Q: An arginine on one helix of this target, a MarR family transcriptional regulator from Ramlibacter, meets both acidic and hydrophobic side chains of a 75-residue minibinder.

The target's sequence is: MHRRRRAFPARAPSPGERLSMDRHPLTALYDMPAHLIRRAHQHVTQVFEHEMGYLGITASQLGVLIAAHLQPGLQQRELAGTLYFDEATLGGMVGRLEAQGYIERRSSSRSTRGREIYLTPEGQRLYARIEPHVRNIQRELLSRLSGEERKQFLHLLSKVIAADNSHHQPRKPSTKETR

The starting binder, our first template, is: MSEAIEEARRILEDYAKTGDFSAEEAKKAIERLKEVAKDLMPQPDKSPEHERLIDEAFKLLLKLKQILEEEEEAQ

A model of the two together, with the target as the first chain:
């Protein structure tokens, strides 16, 4: 038996592993909702990378494509607000998608604040091709849940995100040129 | 290139006719279809024929993935 590896990357304890004596700080961490939500996000990222990574776009960049399809013409800062990214992070994603030919930035004669973001014809074709796959991936992400569990999970997750009713939802796009 | 599409079509036709489905063949066909899309999509000025091949690859990918998922749930 020679499967024993020499590498020592840190890895989480096995799911069934039980600390029998003192409360180890790591055990408390693994049961924290914040930790579990982060691991759920890692699962989402891994599924998207496996299914869509060959296309050279990330799950976050896919969100940019979807938003540009559903609401064309948002300025970069508006799109960042819509997608809950800081502007620098969104700017990088838009720049990469523009370099790949999927997004273009257009100047508006009605706005001096910046350029509006649109899918190119190539980006529109990409979106049409991948849309059914994106829907399939949404089902795959929750495939270990029954239909009822899936419905409840999405409800509770949405409730957690919107619990304070703060302005997490993007406000109506605000252009400095709107009169 | 067209070989990957023909293989995927054969797998789907066999499934439709007989219900026979090999997860191993389907997974290999999926990867070959991904290579078709990966190779063709970045090319500039694609011909209508190449655009049709890309469209077909995405269509066949989806069908194979959906069947593969259903077969895995049945186990």
């Amino acid at each position: 038996m020679h499967r024993r590896r020499r590498a020592f990357p840190a890895r989480a304890p096995s799911p069934g592993e039980r600390l029998s004596m003192d409360r180890h700080p790591l055990t408390a961490l693994y049961d924290m909702p914040a930790h579990l939500i982060r691991r759920a996000h890692q699962h989402v990222t891994q599924v998207f990378e496996h299914e869509m990574g060959y296309l050279g776009i990330t799950a976050s960049q896919l969100g940019v494509l979807i938003a540009a399809h559903l609401q064309p013409g948002l300025q970069q800062r508006e799109l960042a607000g819509t997608l809950y990214f800081d502007e620098a992070t969104l700017g990088g994603m838009v720049g990469r998608l523009e370099a790949q030919g999927y997004i273009e930035r257009r100047s508006s004669s009605r706005s001096t604040r910046g350029r509006e973001i649109y899918l190119t014809p190539e980006g529109q074709r990409l979106y049409a091709r991948i849309e059914p796959h994106v829907r399939n991936i949404q089902r795959e992400l929750l495939s270990r849940l029954s239909g009822e569990e899936r419905k409840q999970f999405l409800h509770l997750l949405s409730k957690v995100i919107a619990a304070d009713n703060s302005h997490h939802q993007p406000r109506k796009p605000s252009t400095k040129e709107t009169r | 290139m067209s070989e990957a599409i023909e293989e995927a079509r054969r797998i789907l036709e066999d499934y439709a006719k007989t219900g026979d489905f090999s997860a191993e063949e389907a997974k290999k066909a999926i990867e070959r279809l991904k290579e078709v899309a990966k190779d063709l999509m970045p090319q500039p000025d694609k011909s209508p024929e190449h655009e049709r091949l890309i469209d077909e690859a995405f269509k066949l990918l989806l069908k194979l993935k959906q069947i593969l998922e259903e077969e895995e749930e049945a186990q």

How do they fit together?

A: Structures and outcomes here are all computed rather than measured, with effects on binding inferred from models of the complex. That arginine, target Arg129, forms salt bridges with binder Glu51 and Asp55 and lies against Ile54 and Phe58, all on binder helix 3. Helix 2 and the connecting loop add further contacts. The target has a Glu51 too, paired with binder Lys65.

Q: What does I54E+F58V do on helix 3?

A: It scores far below the template. Binder Ile54 originally rests against target Arg129, while Phe58 nestles among target Leu55, Arg129, Ile130 and His133. The variant has no reliable predicted placement. Shrinking the ring and adding a nearby charge may spoil a hydrophobic patch.

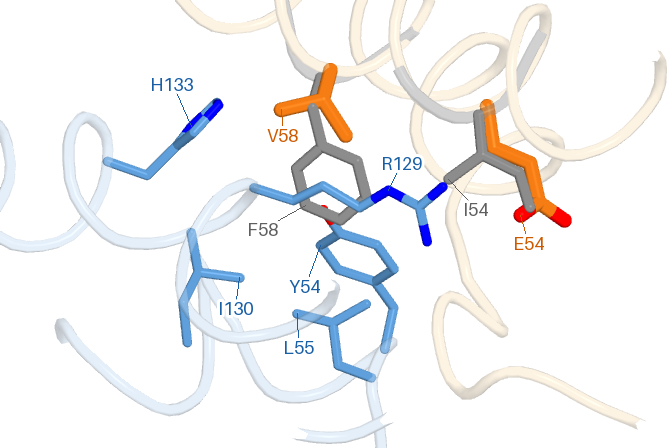
F58V and I54E overlaid on the template's pose, with old side chains gray, new ones orange, and target Leu55, Arg129, Ile130 and His133 blue. Here and below, any dashes link polar atoms that lie close in one sampled model; some don't hold up in repeat predictions, and the text doesn't count them.

Q: And E51Y+D55S+F58W+E69D?

A: A large drop in affinity is expected, and the binding mode becomes uncertain. Both acids that pair with target Arg129 disappear, and the one reaching target Asn136 and Arg139 shortens. Tryptophan might crowd the space Phe58 fills, but its effect cannot be separated.

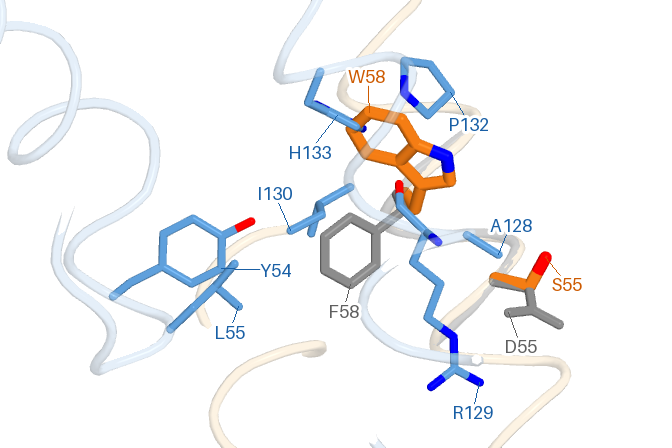
F58W and D55S overlaid on the template's pose, near target Leu55, Arg129 and His133.

Q: How about I54E+F58T?

A: This also falls far below the template, with no dependable pose. Threonine is small and branched like valine, and more polar, so it probably cannot replace the ring between target Leu55 and Ile130. I54E may share the blame.

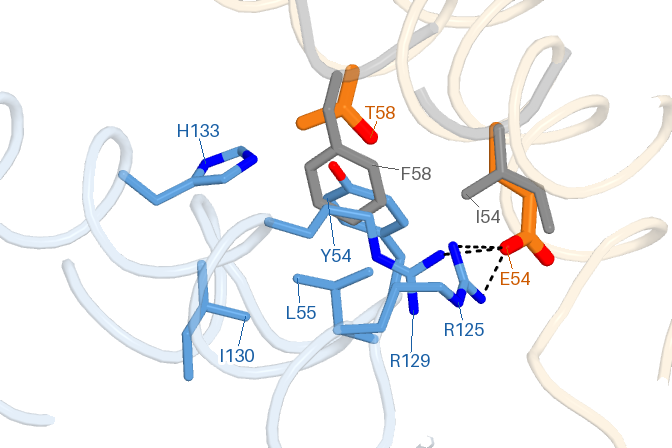
F58T and I54E beside target Leu55, Arg129 and Ile130.

Q: What happens with K34Q+K46Y+F58S+L61I?

A: It is expected to reduce affinity sharply. In the template, Lys34 on helix 2 lies against target Tyr54 and hydrogen-bonds to the target's His50 backbone, loop residue Lys46 pairs with target Glu122, and Leu61 grazes the site. Losing both charges along with the Phe58 ring may explain why no convincing complex emerges.

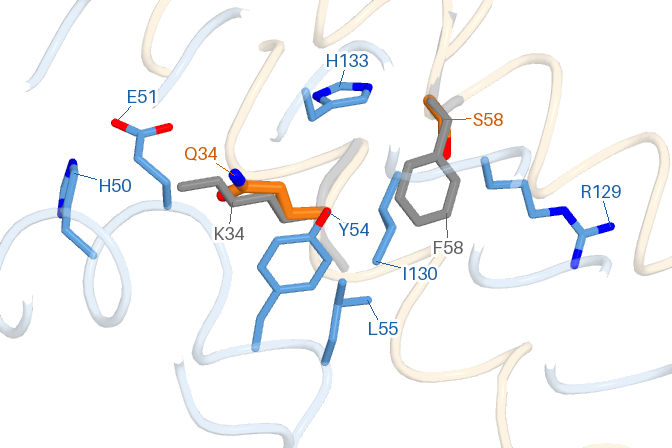
F58S and K34Q overlaid on the template's pose, near target His50, Tyr54 and Ile130.

Q: What about L62V+E69Y, further along helix 3?

A: The pair scores below the template. Valine keeps Leu62's packing with target Pro132 and His133, but meets Asn136 through a backbone hydrogen bond instead. Tyr69 leans on target Arg139 without glutamate's salt bridge to it or hydrogen bond to Asn136. Binder Phe58 also loses its hold on target His133, suggesting that the loosening spreads.

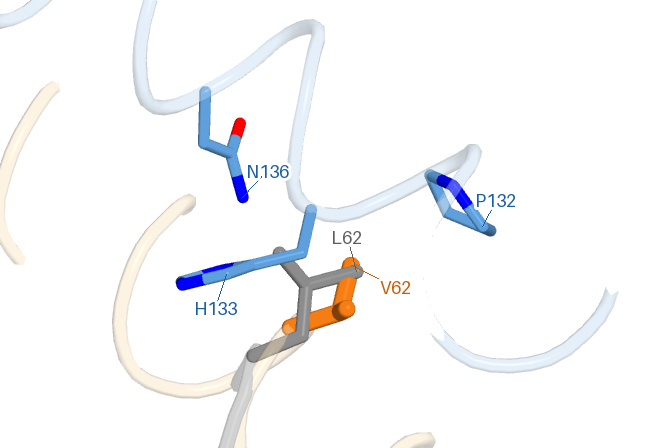
L62V beside target Pro132, His133 and Asn136.

Q: How does A37V+E51M fare?

A: Predicted affinity falls steeply, and the binder cannot be placed reliably. Ala37 on helix 2 only brushes target Tyr54, whereas binder Glu51 pairs with target Arg125 and Arg129. Neutral methionine cannot make those salt bridges, a plausible cause, though valine may contribute.

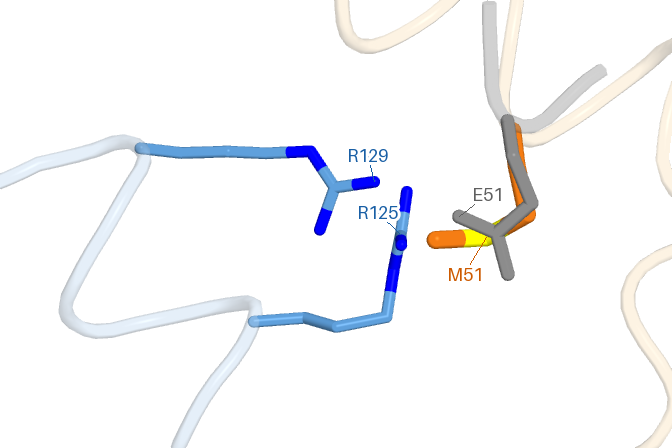
E51M beside target Arg125 and Arg129.

Q: And M41I+K46R+E51D+F58T?

A: That variant scores far below the template and lacks a trustworthy pose. Position 41 on helix 2, where methionine touches target Leu55, stays hydrophobic, and binder positions 46 and 51 keep their charges. Removing the Phe58 ring is the biggest chemical difference and so the likeliest suspect.

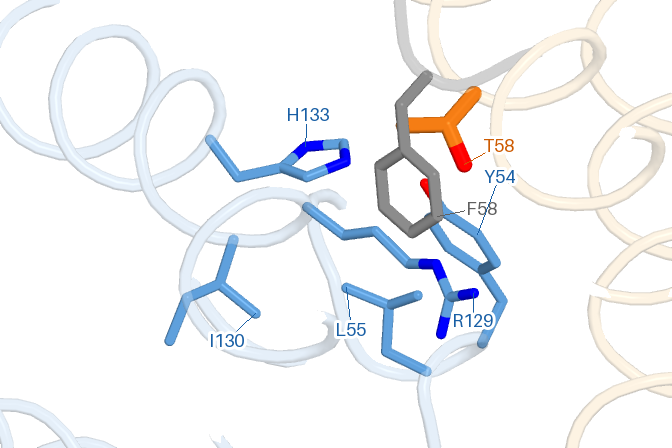
F58T among target Leu55, Arg129, Ile130 and His133.

Q: What does K65Y+E69S do?

A: It is expected to reduce affinity greatly. Tyr65 still touches target Glu51 but lacks lysine's salt bridge. Ser69 merely skims target Glu140, giving up glutamate's links to Asn136 and Arg139. This end of helix 3 seems to need long side chains with matching polar groups.

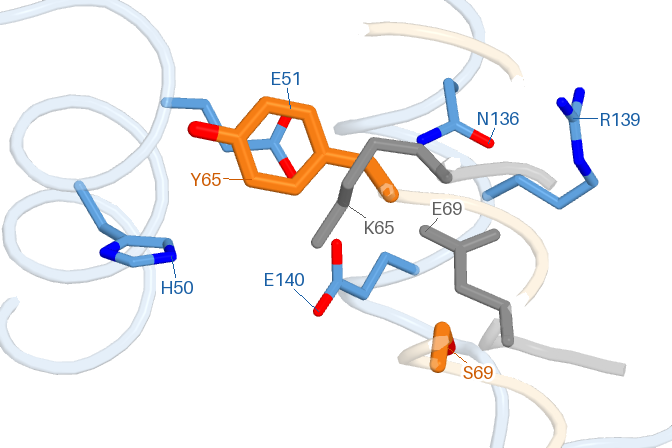
K65Y and E69S near target Glu51, Asn136, Arg139 and Glu140.

Q: What about E51Y+F58G?

A: It lands far below the template, without a credible docking position. Tyrosine removes the charge facing target Arg125 and Arg129. Glycine leaves nothing to fill Phe58's space and may also destabilize the helix.

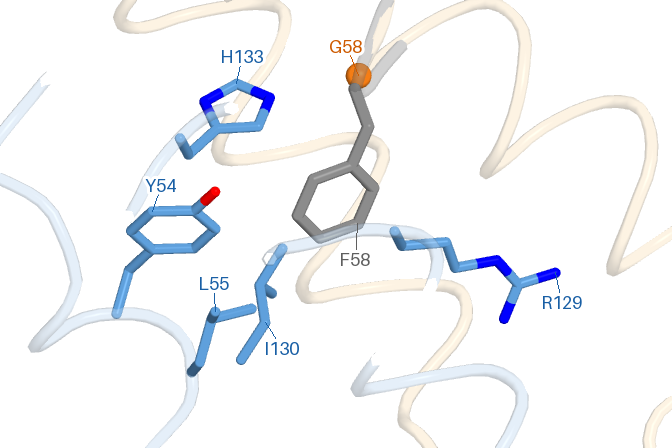
F58G overlaid on the template's pose, among target Leu55, Arg129, Ile130 and His133.

Q: And K34L+M41Y+I54L+E69F?

A: A large loss of affinity is predicted. The original residues touch target His50, Tyr54, Leu55 and Arg129, with binder Glu69 bonding to target Asn136 and Arg139. Hydrophobic replacements at 34 and 69 may suit polar partners poorly, but with the pose unresolved, contacts cannot identify the cause.

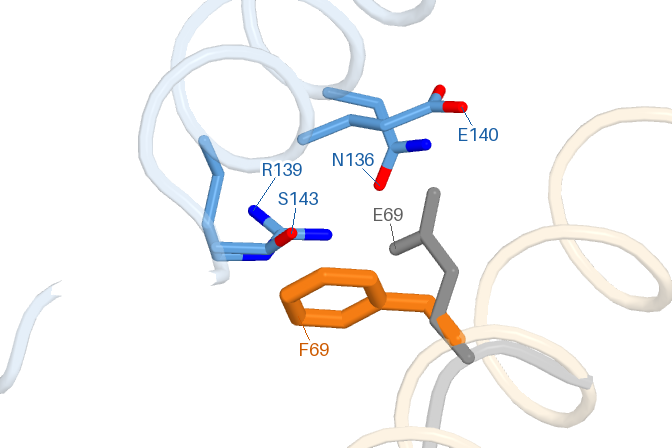
E69F overlaid on the template's pose, near target Asn136, Arg139 and Glu140.

Q: How does L62Y+E69H compare?

A: It scores far below the template. Tyr62 retains leucine's packing against target Pro132 and Asn136 but loses His133, and His69 finds no lasting partner in place of Asn136 and Arg139. A new hydrogen bond from binder Gln66 to target Asn136 apparently cannot compensate.

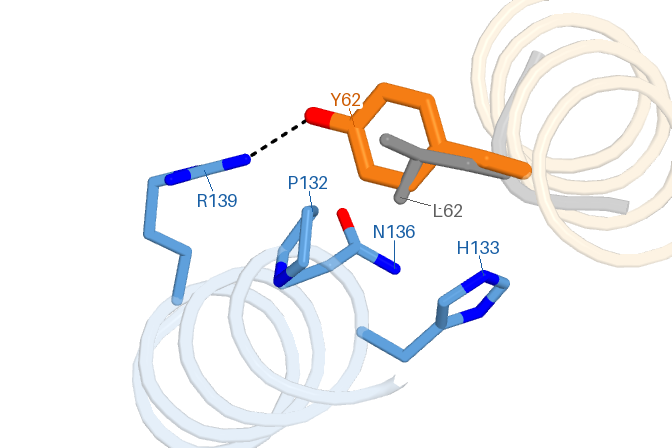
L62Y beside target Pro132, His133 and Asn136.

Q: What happens with L61K+K65A?

A: This is expected to reduce affinity. Where Leu61 on helix 3 only grazes target His133, lysine lies against it and forms a hydrogen bond. Ala65, however, gives up the salt bridge to target Glu51, a loss that probably outweighs the gain.

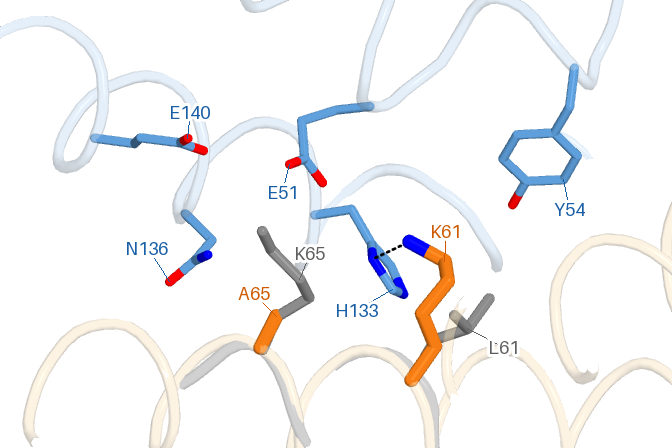
L61K and K65A near target Glu51, Tyr54 and His133.

Q: And K46Q+I54M+K65R+E69Q?

A: The combination scores below the template. Met54 still rests on target Arg129, Arg65 keeps the salt bridge to target Glu51 and adds a bond to its backbone, and Gln69 hydrogen-bonds to target Asn136 and Glu140 while releasing Arg139. Gln46 loses the loop's salt bridge to target Glu122, which may be the cost, although no change is isolated.

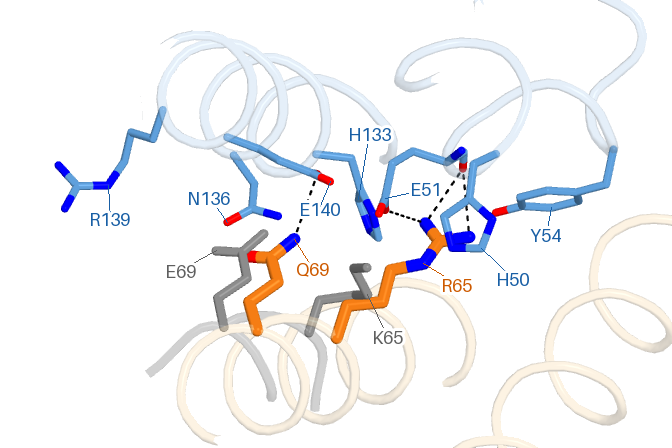
E69Q and K65R near target Glu51, Asn136 and Glu140.

Q: What does K46R+K65R do?

A: It is expected to enhance affinity and becomes the template. Arg46 preserves the salt bridge to target Glu122, though it sits near the like charges of target Arg125 and Arg129, and binder Glu51 loses its bridge to Arg125. Arg65 supplements lysine's pairing with target Glu51 by packing against it and bonding to its backbone, while binder Leu61 settles onto target His133. Arginine's broad, hydrogen-bonding tip may explain the gain, but either change could contribute.

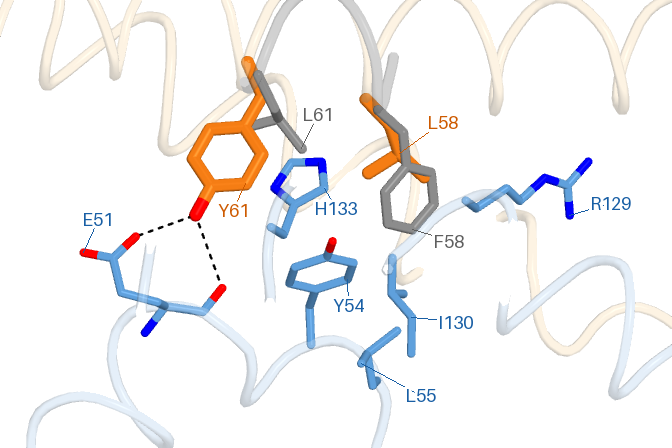
""F58L and L61Y near target Tyr54, Leu55, Ile130 and His133.

Q: Stepping back, F58L+L61Y comes just before that arginine pair. How does it compare with its own template, the starting design?

A: It scores far below, with no reliable pose, and is not carried forward. Leucine is hydrophobic but lacks the flat ring that fits among target Leu55, Ile130 and His133. Tyrosine may also be too bulky where binder Leu61 brushes target Tyr54. The template from here is therefore the starting design with K46R+K65R.

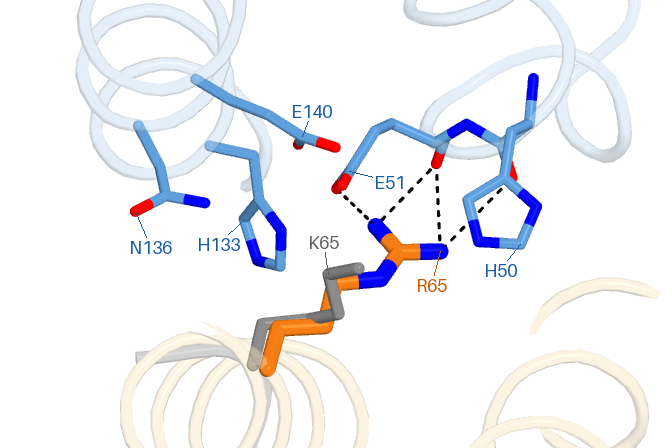
K65R beside target His50, Glu51 and His133.

Q: On that template, what does L12V+A37I+P48A+E69Q do?

A: It scores above the template and replaces it. Ile37 rests against target Tyr54, which alanine hardly reaches. Gln69 gives up the salt bridge to target Arg139 but keeps the bond to Asn136 and gains one to Glu140, plausibly relieving repulsion from target Glu51 and Glu140. Binder Arg65 adds a hydrogen bond to target His133, while Met41 loses target Leu55. Positions 12 and 48, on helices 1 and 3, have no lasting target contacts to explain any effect.

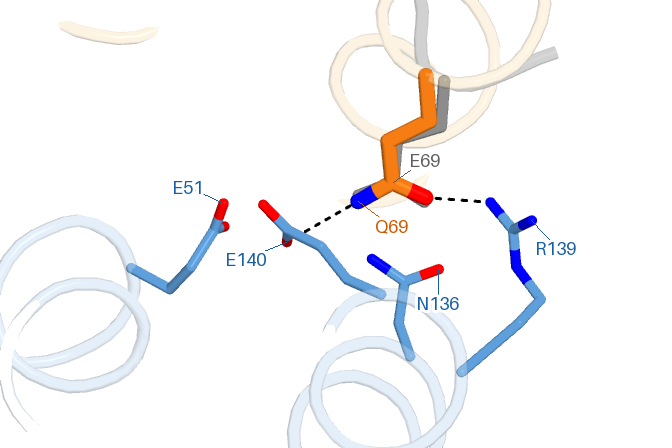
E69Q near target Glu51, Asn136, Arg139 and Glu140.

Q: How about E51I+D55V+Q69M+E73F?

A: Affinity is expected to drop greatly, and the binder adopts a different pose. Ile51 and Val55 lie around target Glu78 rather than pairing with Arg129. Met69 trades bonds to target Asn136 and Glu140 for contact with Gln138, and Phe73 meets target Arg135, Gln138 and Arg139, whereas glutamate only skims Ser143. The polar contacts probably help set the binder's position.

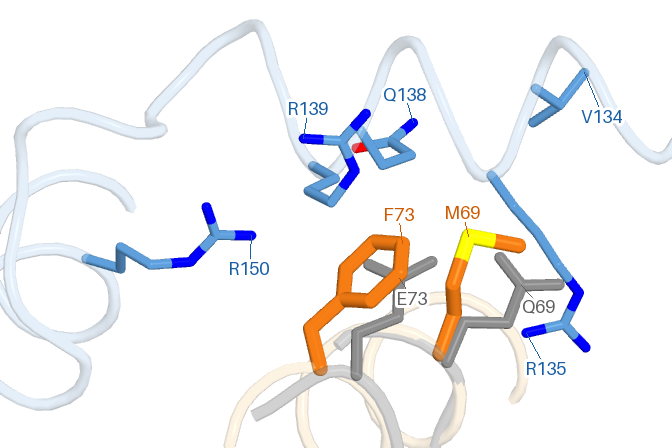
Q69M and E73F near target Arg135, Gln138 and Arg139, with the template binder overlaid on the new pose.

Q: And R46I+F58H?

A: It scores far below the template and cannot be docked with confidence. Isoleucine cannot pair with target Glu122. Histidine is aromatic, but smaller and more polar than phenylalanine, and may suit target Leu55 and Ile130 poorly.

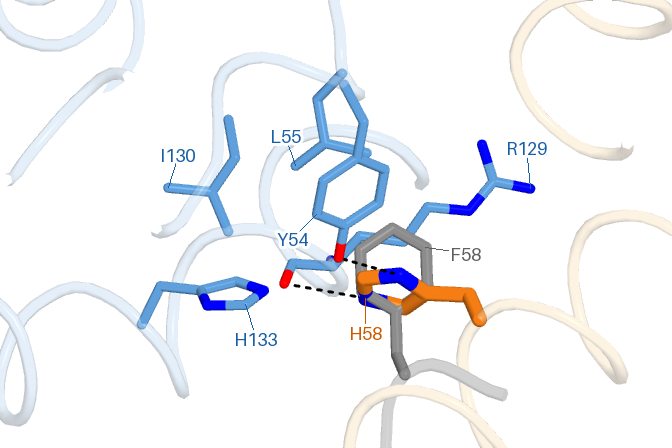
F58H among target Leu55, Arg129, Ile130 and His133.

Q: Which design comes out best overall?

A: The one carrying L12V+A37I+K46R+P48A+K65R+E69Q, which scores far above the start and has a confidently predicted interface.

Its sequence is: MSEAIEEARRIVEDYAKTGDFSAEEAKKAIERLKEVIKDLMPQPDRSAEHERLIDEAFKLLLKLRQILQEEEEAQ

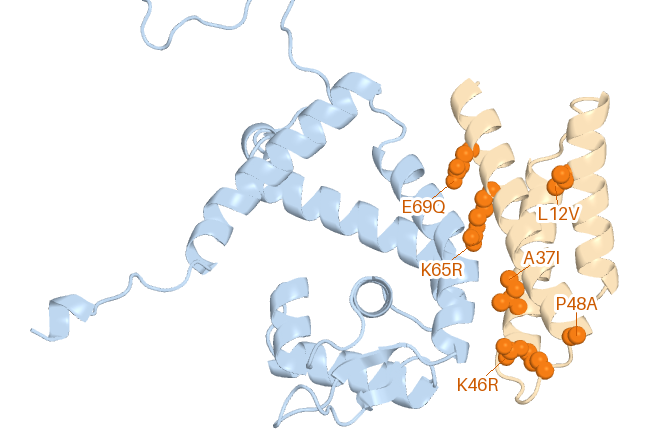
The final complex, with the target pale blue, the binder pale orange and side chains that differ from the start as orange spheres.

Q: What does this target want from a binder?

A: The predictions favor a hydrophobic center on helix 3, with Phe58 among target Leu55, Arg129, Ile130 and His133, flanked by binder Ile54, Leu61 and Leu62. Every variant replacing Phe58 loses a reliable pose, although each carries other changes too. On helix 2, Lys34, Ile37 and Lys38 offer aliphatic surface to target Tyr54.

Around that center, they favor matched polar groups: acids at binder 51 and 55 for target Arg129, positive side chains at 46 and 65 (best as a pair of arginines) for target Glu122 and Glu51, and, in the final combination, glutamine at 69 for target Asn136 and Glu140. They disfavor variants that trade salt bridges for hydrophobic bulk, resize Leu62, or put short or aromatic side chains at 65 or 69.